The target is a beta-hydroxyacyl-ACP dehydratase from Acidobacteriota.

Target sequence: MRFVLIDRFLELEPGRRAVARKVFRPEEEVFLDHFPGLPVVPGVLLTEAMGQTAGWLLAAGYGFARWPLLVMVEKAKFRRLVRPGEELVLSATVTQRGQEDFEARTVAEAAGERVADARLLFHVFDLPGDARLRESLAEWGRQTFASLRPEGGV

Starting nanobody, numbered sequentially: QVQLAETGGGLVQPGGARTLSCAASESLSSLLTMGWYRQAPGKPRELVAEIYSLGYRRYGDSLKGRFTISRDNAANTVNLQMNNLAPEDTALYYCNAERFADMRFYHYWGQGTQVTVSS

This is the structural model for those sequences.
């Protein structure tokens, strides 16, 4: 399963704010069980998509040498059901709260209406492993970040 | 369109020091990365240094800590301090920047500034 939950960026203000687009496809395996005959995007996937909007922004700010990990979800609200096929606009504004800690205020909108929002806390650190593994992850991050387009654009 | 203008090149003696400066036509806060590359005659272009939007710095493998990249937001410049220069550092040094605008990633290059280490 591919776990990149944004399709492309619409805006990037380095180190401060990002806006991304996501459409969950009705063919995705999660909808077989959530729910049969009534596909609904799970709230946890909305939260992850909002979180990834902030996470890629932060990782890019560190050249993908350091990575944000989600450590707390606060005040997550799911204001209506979101169906596959709806075009989501995901926004994240980040504020540094410590040397390695960031708060992200995140919102998901569909058709101009707020459908979810949350306050997310990230801790940024070097992943464990040798230098070869860390450089491989940084290169993967740089390539993936540059390719965030619908259907894997170029 | 981001325009990049390098200054500070020239002739230097071995063991000497030099600071290159790159002025950007846009605010540095709008750039994802800025950095320096170099190309010696007959060699491929190689990374010298880059600085990311949250201040992380990456250097080319062969520089042995002799070079330092820094950002001056007030002057809207990115600077490369080069110390203990040797003939193998002779190259054309290019400023580079990356920006996201109009839903696309753009790369910009300066025209380059020549650094020549004599003898």
């Amino acid at each position: 399963m591919r776990f990149v939950l944004i399709d492309r960026f619409l805006e990037l203000e380095p180190g401060r704010r990002a806006v991304a687009r996501k459409v969950f496809r009705p063919e995705e395996e999660v909808f077989l069980d959530h729910f049969p005959g009534l596909p609904v995007v799970p709230g946890v996937l909305l939260t992850e998509a909002m979180g990834q909007t902030a996470g890629w922004l932060l990782a890019a700010g560190y050249g993908f040498a350091r990575w944000p990990l989600l450590v707390m979800v606060e005040k997550a609200k799911f204001r209506r059901l979101v169906r596959p096929g709806e075009e989501l606009v995901l926004s994240a504004t980040v504020t540094q709260r410590g040397q390695e800690d960031f708060e992200a205020r995140t919102v998901a909108e569909a058709a101009g209406e707020r459908v979810a929002d949350a306050r997310l806390l990230f801790h940024v650190f070097d992943l464990p492993g040798d230098a070869r593994l860390r450089e491989s992850l940084a290169e993967w991050g740089r390539q993936t970040f540059a390719s965030l387009r619908p259907e894997g654009g170029v | 369109q981001v325009q990049l203008a390098e200054t500070g090149g020239g002739l230097v003696q071995p063991g000497g020091a030099r600071t290159l400066s790159c002025a950007a036509s846009e605010s540095l806060s709008s750039l994802l990365t800025m950095g320096w590359y170099r190309q010696a005659p007959g060699k491929p272009r190689e990374l010298v240094a880059e600085i990311y939007s949250l201040g992380y710095r990456r250097y080319g493998d062969s520089l042995k800590g002799r070079f330092t990249i820094s950002r001056d937001n007030a002057a809207n410049t990115v600077n490369l301090q080069m110390n203990n220069l040797a003939p193998e550092d002779t190259a054309l040094y290019y400023c580079n920047a990356e920006r996201f605008a109009d839903m696309r990633f753009y790369h910009y290059w300066g025209q380059g500034t020549q650094v020549t280490v004599s003898s």

The structures and binding effects below, however plausible, are computed rather than measured.

## Design 1

Problem: How does the S53T, L54V variant compare with the template (the best nanobody so far, here the starting one)?

Solution: Its predicted affinity falls far short, with no reliable pose. In the template's CDR2, Ser53 touches target Pro14, while Leu54 nestles against target Gly15, Leu58, Gly61 and Tyr62. Valine's shorter reach may leave that site underfilled.

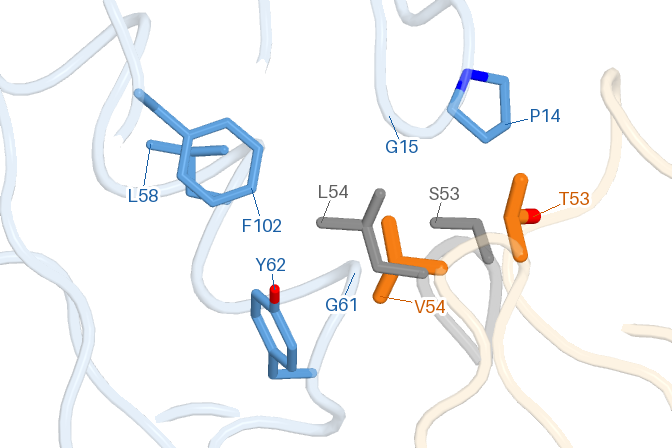
L54V and S53T on the template's pose near target Pro14, Leu58 and Tyr62, with old side chains gray, new ones orange and target residues blue. In every panel, a dashed line is a polar contact in that particular model; the description keeps to bonds found in a majority of the models.

## Design 2

Problem: Do L32W and S53N strengthen binding?

Solution: No, predicted binding gets much weaker, and the placement is uncertain. Leu32 in CDR1 and Ser53 both rest on target Pro14, so enlarging both may crowd it.

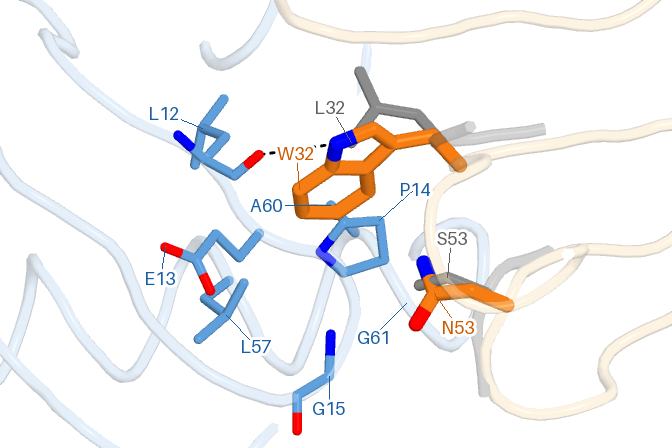
L32W and S53N near target Leu12, Pro14 and Gly15.

## Design 3

Problem: Will L31T, Y52R and F100Y let the nanobody engage the target more strongly?

Solution: No, far less strongly in the prediction, which finds no dependable pose. Leu31 only grazes target Pro14 and Tyr52 meets target Gly63, but Phe100 in CDR3 covers the target strand from Phe9 to Leu12. Adding a hydroxyl there, or a charge at 52, could disturb the packing.

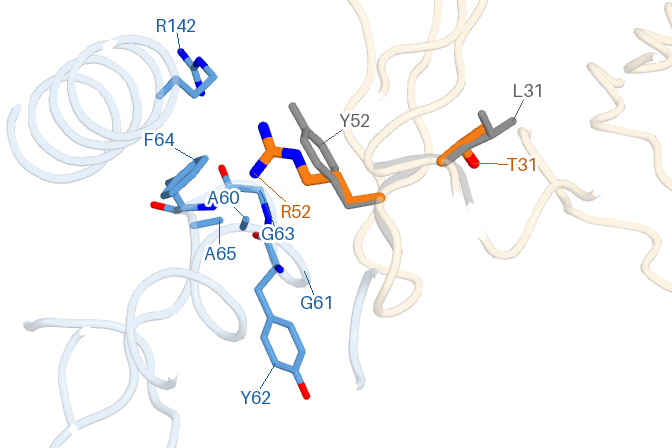
Y52R and L31T on the template's pose, with target Tyr62, Gly63 and Arg142.

## Design 4

Problem: Has binding improved with R58G and F100L?

Solution: No, predicted binding has declined sharply, leaving no convincing pose. Removing Arg58 should ease repulsion from target Arg142, but glycine may loosen the nanobody's backbone, and leucine lacks Phe100's broad, flat face.

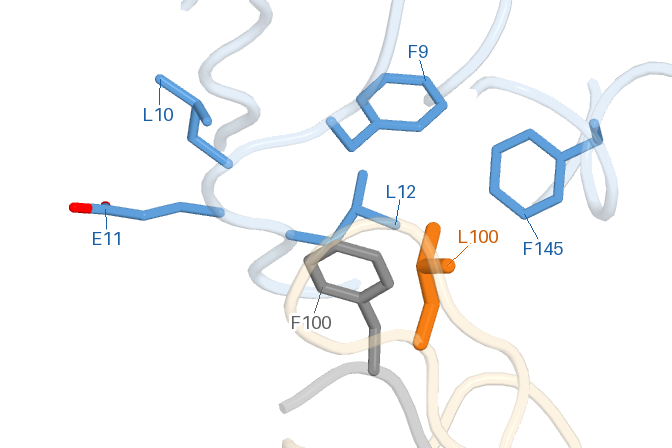
F100L on the template's pose beside target Phe9 to Leu12.

## Design 5

Problem: Where does the Y56T, F100A variant stand against the template?

Solution: Far below it in predicted affinity, with its position unresolved. Tyr56 lies against target Tyr62 and Ala65, and Phe100 against the target strand. Shrinking both probably sacrifices packing at two separate patches.

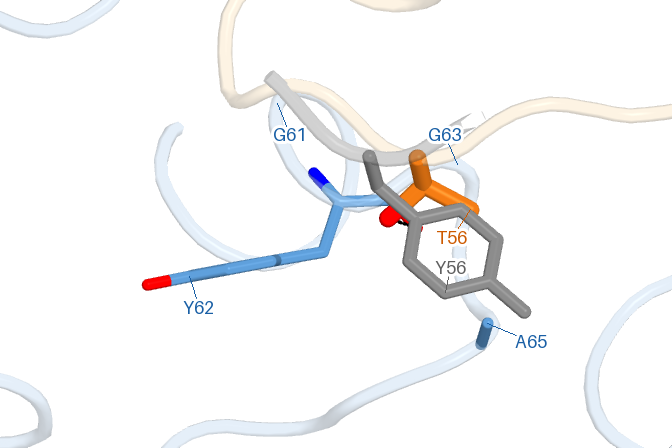
Y56T near target Tyr62 and Ala65.

## Design 6

Problem: Do Y52L and F100D tighten binding?

Solution: No, modelled binding is much weaker, and no clear pose emerges. Position 52 loses its ring beside target Gly63. Aspartate at 100 would put a negative charge near the target's Glu11 and hydrophobic neighbors, a likely mismatch.

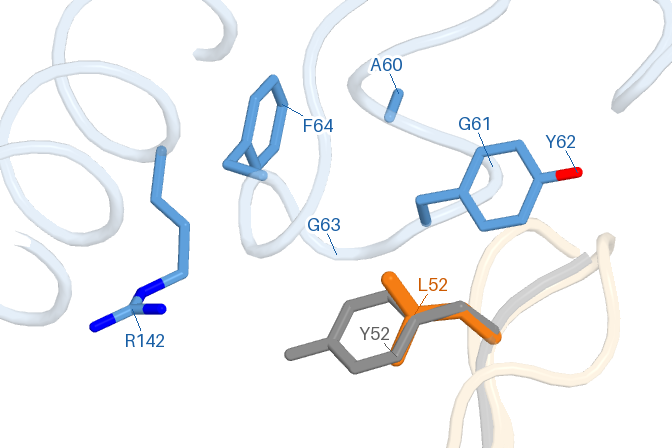
Y52L on the template's pose near target Tyr62 and Gly63.

## Design 7

Problem: Will Y52F, Y56E and M103R give stronger engagement?

Solution: Yes, it is predicted to be stronger, and this becomes the template. Phe52 keeps target Gly63 and adds Tyr62. Glu56 retains target Tyr62 and Ala65 while forming a salt bridge with target Arg66. Arg103 leans on target Leu10, as methionine did. The added packing and charge pairing may both help, though their effects cannot be separated.

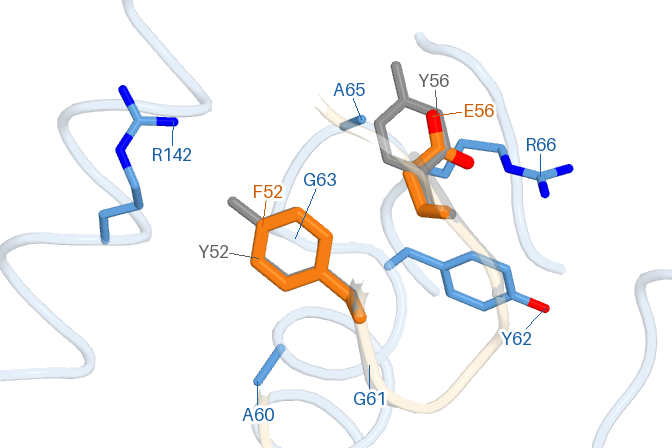
Y56E and Y52F with target Tyr62, Gly63, Ala65 and Arg66.

## Design 8

Problem: Is binding improved by F52K, S53D and F100L?

Solution: No, computed binding drops steeply, without a trustworthy pose. Two charges arrive where the nanobody meets target Tyr62, Gly63 and Pro14, and burying them would be costly. Also gone is the Phe100 ring, which in this template reaches target Arg149 as well.

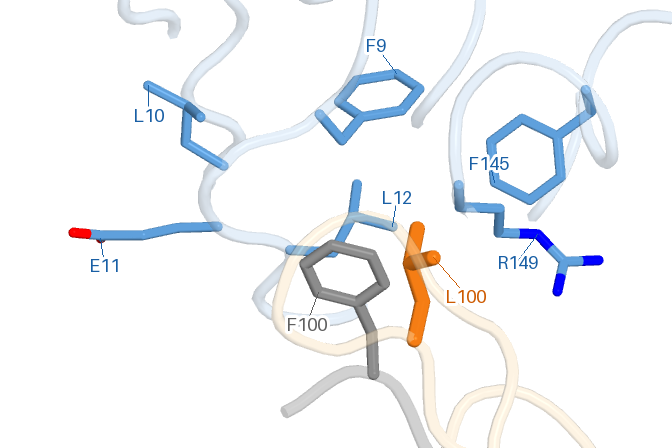
F100L on the template's pose with target Phe9 to Leu12 and Arg149.

## Design 9

Problem: How does the E56I, R58F variant measure up?

Solution: Its predicted affinity is far lower, and its docking is uncertain. Isoleucine cannot keep Glu56's salt bridge to target Arg66, which may contribute. Removing Arg58's charge near target Arg142 again fails to rescue a design.

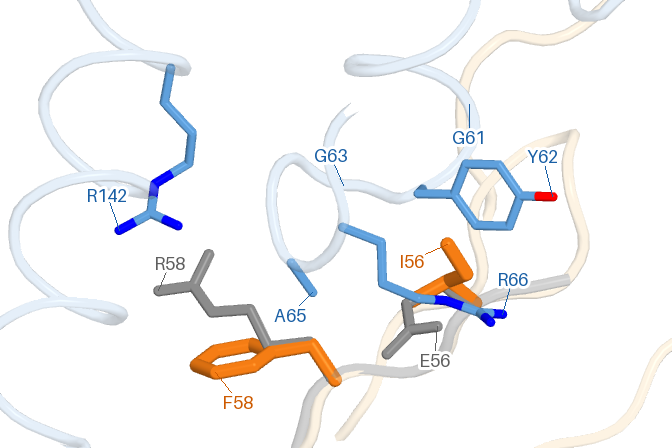
E56I and R58F on the template's pose near target Tyr62, Arg66 and Arg142.

## Design 10

Problem: Do S53G and F100W strengthen binding?

Solution: No, predicted binding weakens greatly, with no settled pose. Glycine removes the side chain beside target Pro14. Tryptophan is aromatic but may be too bulky for Phe100's place along the target strand.

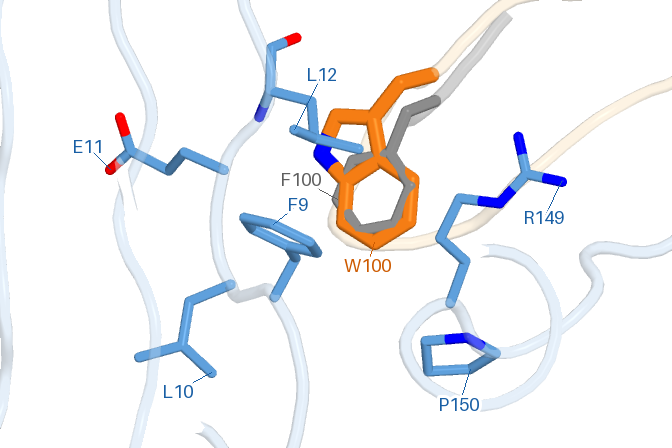
F100W with target Phe9 to Leu12 and Arg149.

## Design 11

Problem: Will L31F and R99Q make the nanobody bind more strongly?

Solution: Yes, more strongly in the prediction, and both replacements join the template. Phe31 merely brushes target Pro14, as leucine did, and neither residue at 99 makes a lasting target contact. The contacts do not explain this gain.

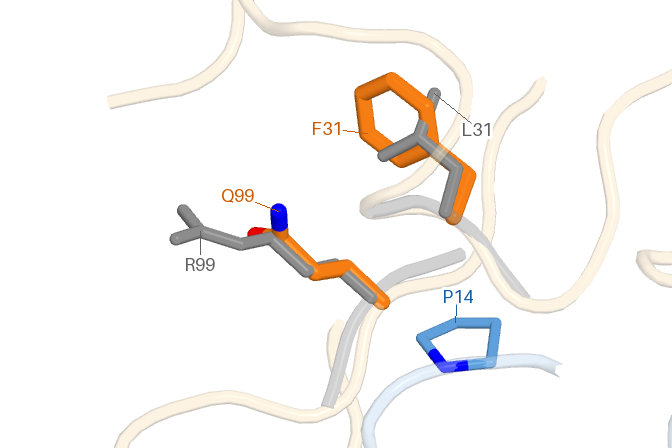
L31F and R99Q, shown with target Pro14.

## Design 12

Problem: Has binding improved with L32Y and F100G?

Solution: No, predicted binding has declined steeply. Tyr32 extends beyond target Pro14 to Leu12, Phe145 and Arg149, hydrogen bonding to the last. The nanobody's Glu98 also gains a salt bridge to target Arg149. However, Gly100 scarcely reaches target Leu12, and Leu54 loses target Gly15. The new contacts apparently cannot replace the ring's coverage of the strand.

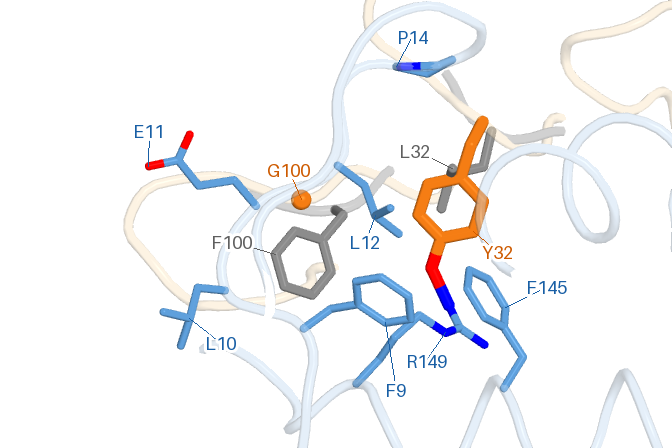
L32Y and F100G with target Phe9 to Leu12, Pro14 and Arg149.

## Design 13

Problem: How does the S29A, F31W variant compare with the template?

Solution: It falls short in predicted affinity. Both CDR1 positions only skim target Pro14, before and after. Leu54 loses its contact with target Gly15, hinting at an indirect shift in fit.

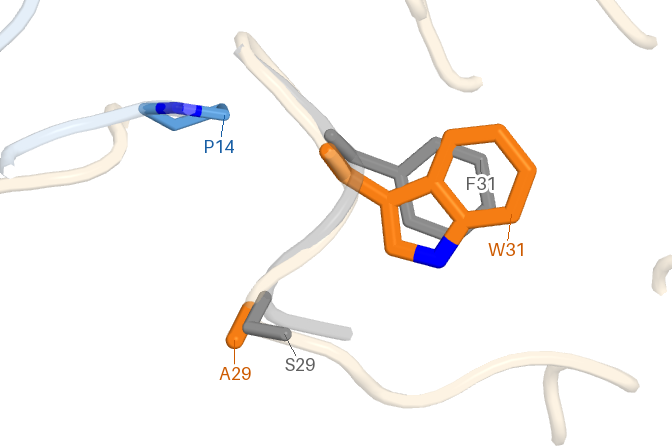
S29A and F31W near target Pro14.

## Design 14

Problem: Do F100R and R104G tighten binding?

Solution: No, modelled binding gets far weaker. Arg100 trades broad packing for a hydrogen bond to the backbone of target Leu10, and Arg103 loses its contact with that residue. Arg104 lies along target Glu151 and Gly152, hydrogen bonding to the Glu151 backbone, whereas glycine hardly meets this loop. These losses seem to outweigh a new salt bridge from Glu98 to target Arg149.

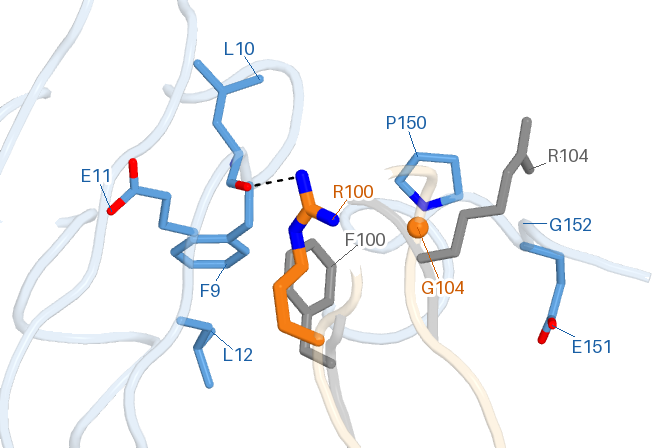
F100R and R104G with target Phe9 to Leu12 and Pro150 to Gly152.

## Design 15

Problem: Will F52L and F100Q give stronger engagement?

Solution: No, it is predicted to be far weaker, with no credible pose. The ring against target Tyr62 and Gly63 goes, as does the one on the strand. Flexible, polar glutamine is probably a poor substitute on that largely hydrophobic patch.

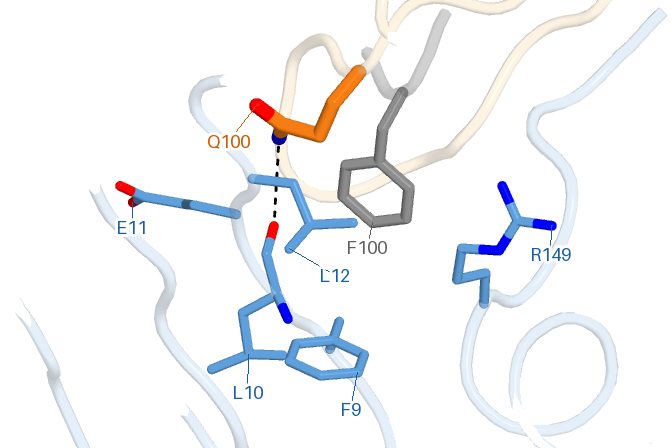
F100Q beside target Phe9 to Leu12 and Arg149.

## Design 16

Problem: Is binding improved by E56W and F105H?

Solution: Yes, predicted binding has improved, making this the template. Glu56 touches target Tyr62 and Ala65 but no longer shows its salt bridge in the preceding template. Trp56 covers both residues plus Arg66, and Phe52 gains target Gly61. His105 keeps phenylalanine's packing on target Arg149 and Glu151 and its backbone hydrogen bonds to Pro150 and Gly152, adding a hydrogen bond to Arg149. Either replacement could account for the gain.

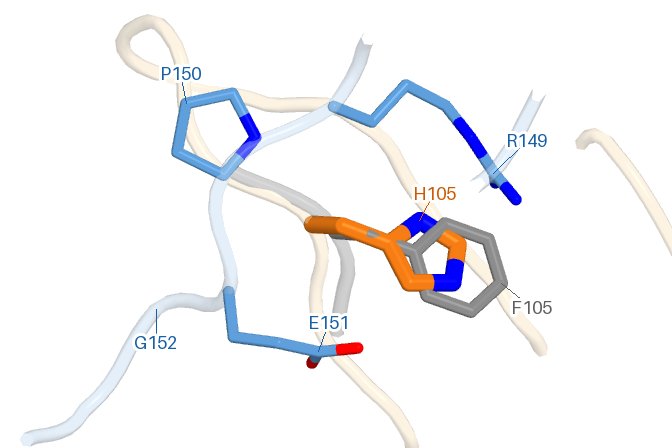
F105H with target Arg149 to Gly152.

## Design 17

Problem: Where does the R103M, R104V variant stand against the template?

Solution: Far behind in predicted affinity, with no reliable placement. Arg103 rests on target Leu10, and Arg104 on target Pro150 to Gly152. Methionine already occupied 103 in the starting design, so suspicion leans toward short, branched Val104, though this is not tested alone.

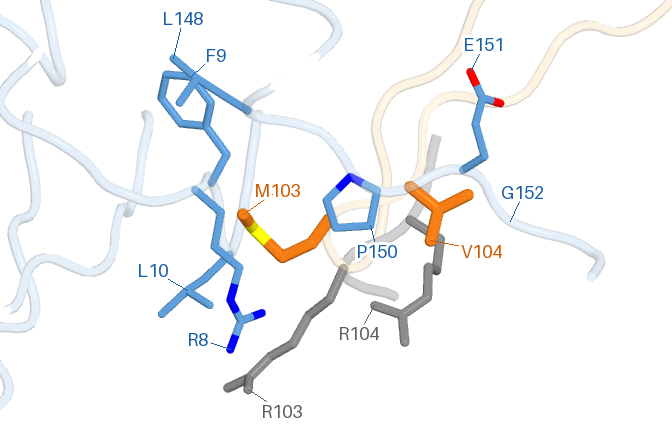
R104V and R103M on the template's pose near target Leu10 and Pro150 to Gly152.

## What this target wants

The best overall is design 16, carrying L31F, Y52F, Y56W, R99Q, M103R and F105H. It is predicted to bind far better than the start, with a confidently modelled interface.

Final sequence: QVQLAETGGGLVQPGGARTLSCAASESLSSFLTMGWYRQAPGKPRELVAEIFSLGWRRYGDSLKGRFTISRDNAANTVNLQMNNLAPEDTALYYCNAEQFADRRHYHYWGQGTQVTVSS

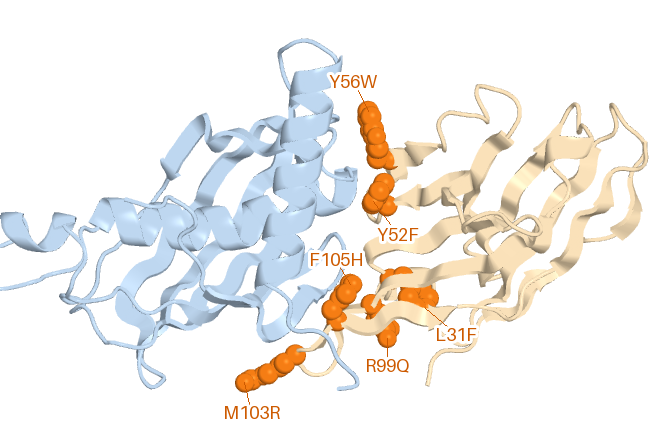
The whole final complex, with the target pale blue, the nanobody pale orange and changed side chains as orange spheres.

Every design changes several residues, so single-position preferences are inferences. Above all, the predictions favor Phe100 against the target's Phe9 to Leu12 strand and Arg149. Every design replacing it fares far worse, even with tyrosine or tryptophan.

Around target Gly61 to Arg66, they favor an aromatic ring at 52, Leu54 with its backbone hydrogen bond to target Gly61, and tryptophan at 56. Glutamate at 56 also appears in an improved design, whereas threonine and isoleucine do not. Beside target Pro14, they favor keeping Leu32 and Ser53.

Along the target's Arg149 to Gly152 loop, they favor the long Arg104 and a ring at 105, with histidine offering an extra hydrogen bond. Arg103 suits the contact with target Leu10.

The predictions argue against charges at 52, 53 or 100, shortening 104, and removing Arg58 merely because it sits near another arginine.